User: Which surface of the target, a DUF1684 domain-containing protein, does this minibinder cover?

Target: MSTDNDSGTDAGTRPDADAGAGPRQEWQHWHEQREAAVSSSYGPLSLTGTYWLSDFPEGRIPAVPGEWREDGDEVLLSAAAEDGVTVDGKPLAGTVRLTADHPPIHESRVESAGRRLVVLRREGLWAVRDFDPGSAARAAFRGIEATPYDERWVVPGVFRPYEETRSVRVENADGRERGLGLSGELVFDLHGGEHTLQVAVEDDGTLWAVFADATSGRDSYRFRFLRPPAPAADGSVTVDFNRALLPPCAFADHFICPFPPPGNTLDTAVAAGERRLSGA

Starting binder: MELTAYDYSSRVFNAARRVKKSGGDDEELLQELKDAVYDYRKFLKENPIDEAGELLPDPNFERYVSLVLETDDGLKAAKLALSMLESMFPF

Model: It covers the target's loop from H102 to R109, the acidic pair D203 and D204, and a hydrophobic patch around W208 and F225. All structures and binding outcomes here are computed predictions, not laboratory measurements.

User: Binder Y6, in the first helix, rests against target H102, E107 and R109. Does Y to D at position 6 enhance binding?

Model: No, it reduces predicted binding, and no reliable pose emerges. Losing the ring and putting an acid near target E107 may both hurt.

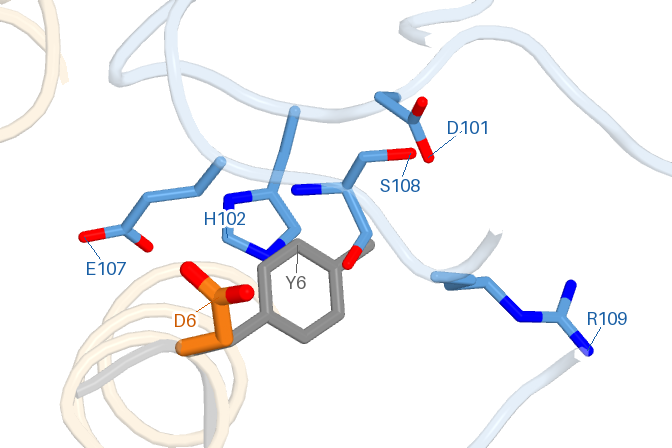
Y to D at position 6, overlaid on the earlier pose, with the old side chain gray, the new one orange, and target residues including H102, E107 and R109 blue. Each close-up shows one of several predicted models, with close polar atoms joined by dashes; the text counts only contacts that most of the models share.

User: Binder S10 hydrogen-bonds to target H102. Would S to K at position 10 improve the working design?

Model: No, it is a predicted setback, with an uncertain pose. Lysine is probably too long to replace serine's bond.

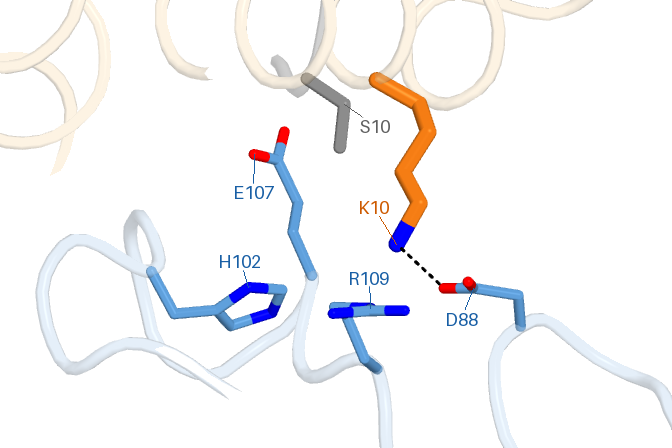
S to K at position 10, with target H102, E107 and R109.

User: Binder S87, in the fourth helix, has no consistent target contact. What does S to W at position 87 do to affinity?

Model: It lowers predicted affinity. The candidate cannot be placed confidently, and the contacts do not explain why.

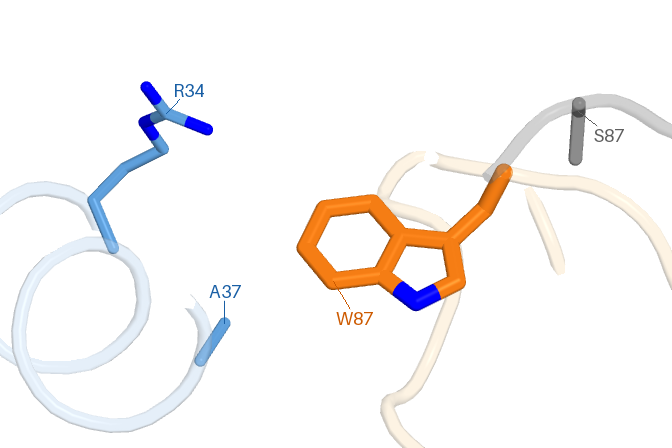
S to W at position 87, with target R34 and A37.

User: Nearby, binder L85 grazes target P103 and P104. Does L to F at position 85 make a stronger binder?

Model: No, it is predicted to be weaker, with no dependable pose. The larger ring may fit poorly there.

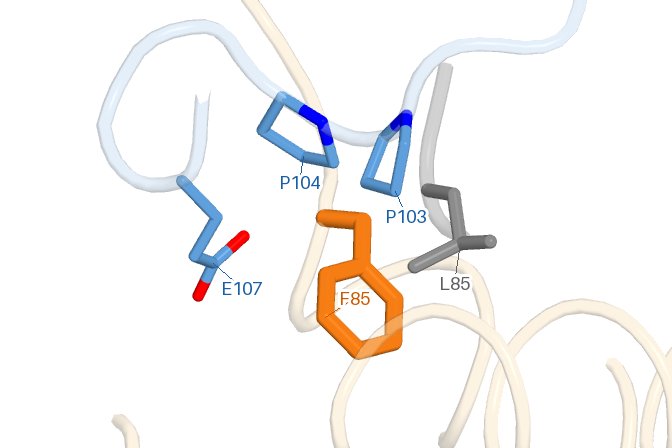
L to F at position 85, with target P103, P104 and E107.

User: Binder N60, in the third helix, just brushes target D204 and T206. Tell me whether N to Q at position 60 gains or loses affinity.

Model: It gains predicted affinity, and this candidate becomes the working design. Q60 hydrogen-bonds to target E202 and R227 and lies against D204, likely thanks to its longer reach. The pose shifts: binder A5 meets target E107, while binder F89 and F91 stop packing against target P44 and I256, respectively.

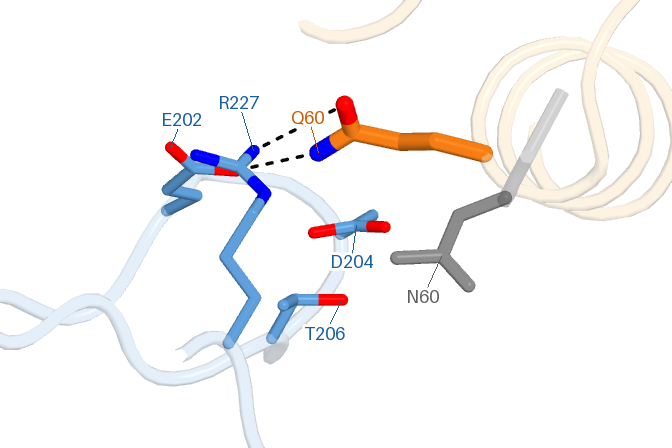
N to Q at position 60, with target E202, D204 and R227.

User: On the binder's strands, D50 touches target S40 and L55 touches target Q33. Is D to W at position 50, with L to D at position 55, better, worse or a tie?

Model: Far worse in the prediction, with no trustworthy pose. Tryptophan's bulk or the loss of leucine's packing could be responsible.

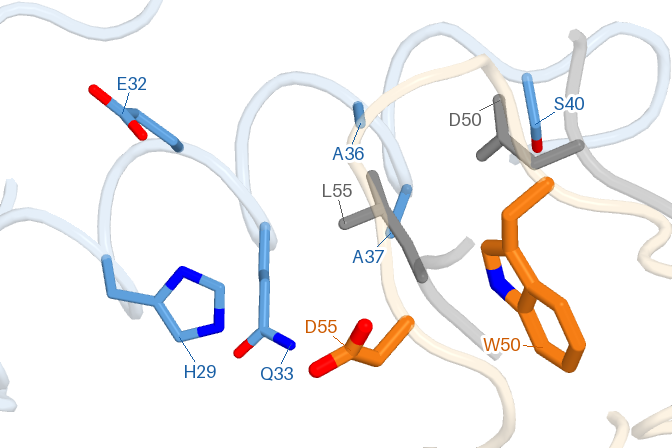
D to W at position 50 and L to D at position 55, overlaid on the earlier pose, with target Q33, A37 and S40.

User: Binder Y6 now leans on target E107 and R109, and binder loop residue A52 skims target A36. Does Y to R at position 6, with A to Y at position 52, enhance binding?

Model: Yes, it enhances predicted binding, and both mutations carry forward. R6 forms a salt bridge with target E111 and hydrogen bonds with E107 and S108. Y52 lies against target H106 and hydrogen-bonds to R116. These gains apparently outweigh lost packing by binder A5 and M88, though neither mutation can be credited alone.

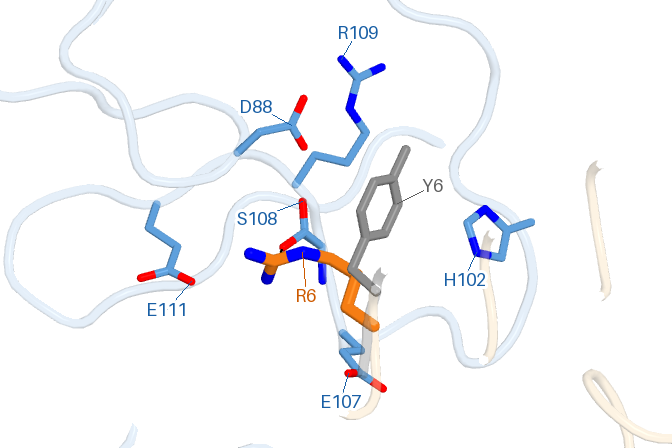
Y to R at position 6, with target E107, S108 and E111.

User: Binder E51 makes backbone hydrogen bonds to target S40, S41 and Y42, and a salt bridge with R116. Would E to M at position 51 improve the working design?

Model: No, a setback is predicted. M51 scarcely reaches target H106, and binder F91 loses contact with target P248. Removing the salt bridge may also loosen the backbone pairing.

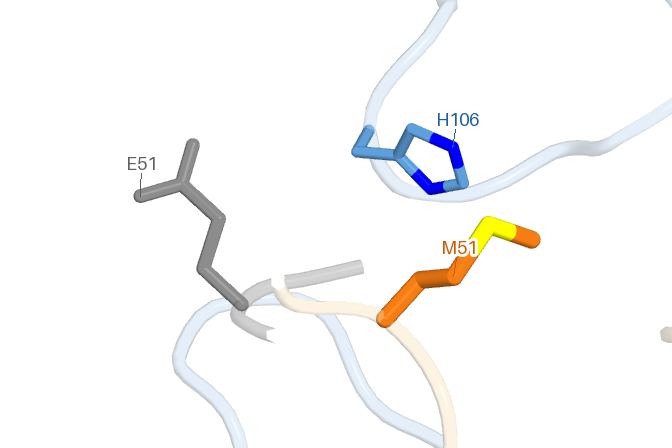
E to M at position 51, with the old binder overlaid on the new pose beside target H106.

User: In the binder's first helix, R6 engages target E107, S108 and E111, and F13 sits against target H102. What does R to L at position 6, with F to L at position 13, do to affinity?

Model: It lowers computed affinity sharply. L6 keeps only packing with target E107, and L13 moves to target P103. In the shifted pose, binder F89 and P90 gain contacts, but binder Q60 loses its bond to target R227. The lost polar bonds plausibly contribute, although the two mutations are not separated.

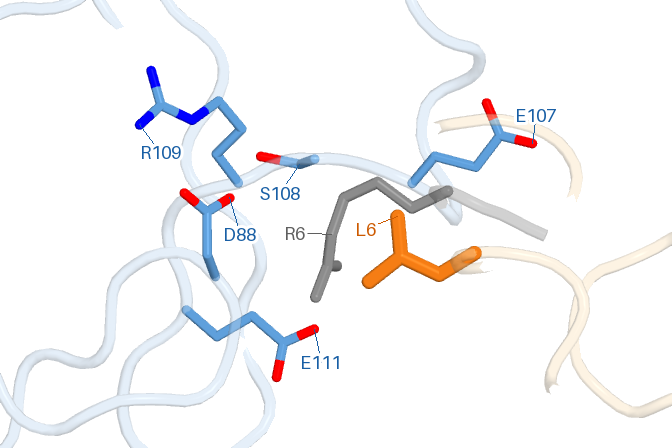
R to L at position 6, with target E107, S108 and E111.

User: Binder S10 still hydrogen-bonds to target H102. Does S to H at position 10 make a stronger binder?

Model: No, it is modelled as weaker. H10 loses that bond and only brushes target E107. As with lysine, a larger side chain seems to fit poorly.

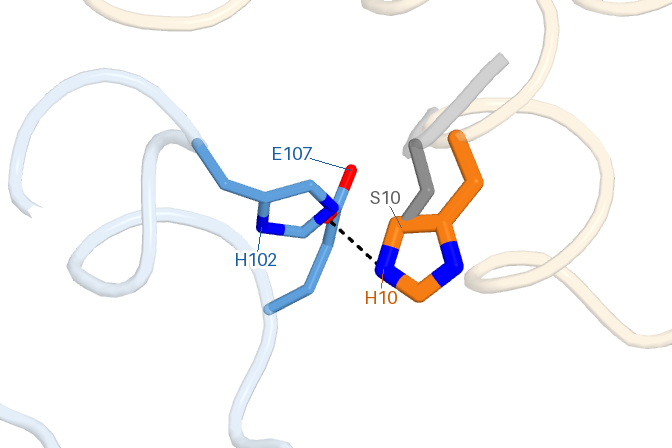
S to H at position 10, with target H102 and E107.

User: Binder K79, in the fourth helix, forms a salt bridge with target D203. Does K to H at position 79 gain or lose affinity?

Model: It loses a great deal of predicted affinity, and its placement is uncertain. Histidine, shorter and mostly neutral, probably cannot sustain the bridge.

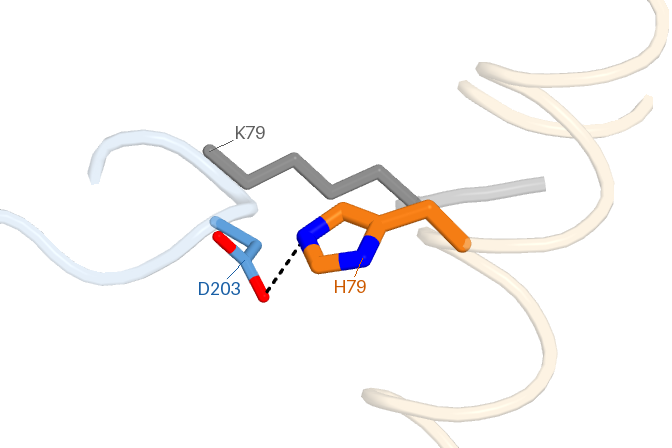
K to H at position 79, with target D203.

User: Binder F13 rests on target H102. Is F to M at position 13 better, worse or a tie?

Model: Worse, as predicted binding falls. M13 still touches target H102, and binder R63 gains a hydrogen bond to target T206, so the contacts alone do not explain it. A flat ring may suit the histidine better.

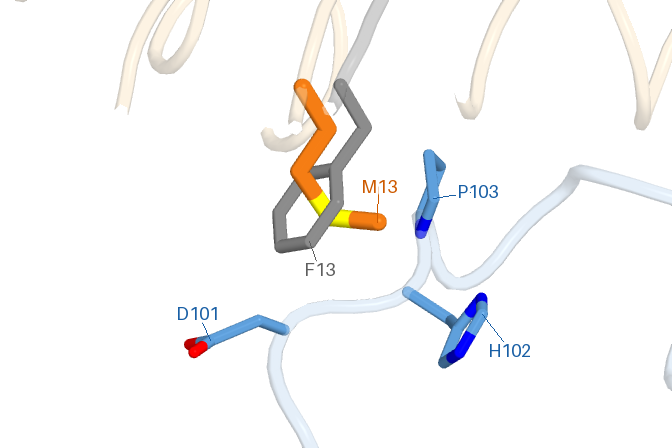
F to M at position 13, with target D101, H102 and P103.

User: Binder F13 contacts target H102, and F89, in the binder's tail, contacts target P104. Does F to Y at position 13, with F to K at position 89, enhance binding?

Model: No, it greatly reduces predicted binding and leaves no reliable pose. A charge in a hydrophobic contact may be costly, but the added hydroxyl could also matter.

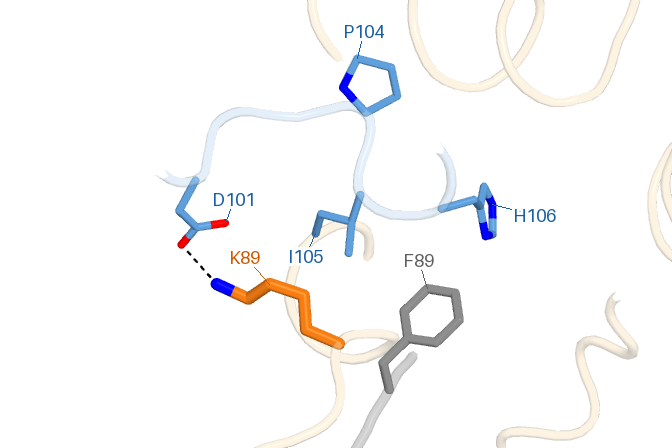
F to K at position 89, with target P104, I105 and H106.

User: Binder D50 now makes only glancing contact with target S40. Would D to F at position 50 improve the working design?

Model: Yes, it is a large predicted improvement, and the mutation stays. F50 lies across target A36, A37 and S40, whose small side chains probably suit a nonpolar ring. Binder P90 and F91 also gain backbone hydrogen bonds to target R122 and I256, respectively. The earlier loss with tryptophan here may reflect its size or its partner mutation.

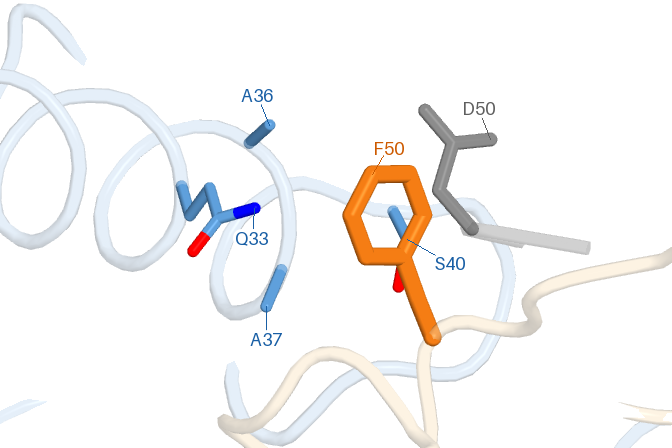
D to F at position 50, with target A36, A37 and S40.

User: Which design is best overall?

Model: The one combining Y to R at position 6, D to F at position 50, A to Y at position 52 and N to Q at position 60. It is predicted to bind far better than the start, with a confidently modelled interface.

Its sequence: MELTARDYSSRVFNAARRVKKSGGDDEELLQELKDAVYDYRKFLKENPIFEYGELLPDPQFERYVSLVLETDDGLKAAKLALSMLESMFPF

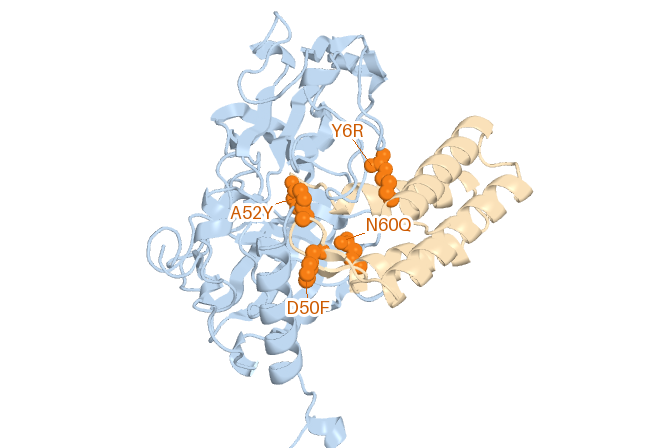
The whole final complex, with the target pale blue, the binder pale orange and the mutated side chains as orange spheres.

User: What does this target want from a binder?

Model: Around target E202 to D204, the predictions favor a long amide at binder position 60 and a positive charge at 79. Over target A36 and A37, they favor phenylalanine at 50. Beside target H102, they favor a small hydrogen-bonding serine at 10 and phenylalanine at 13.

Binder R6 and Y52 are favored as a pair, though their partners change: in the final complex, R6 forms a salt bridge with target D101, and Y52 lies against target I105, P248 and F255. Binder F91 covers target W208 and F225, but no candidate tests it.

The predictions disfavor an acid at binder position 6, methionine in place of E51, and bulky rings at 85 or 87. Charges replacing binder L55 or F89 also look risky, though that evidence comes only from paired mutations.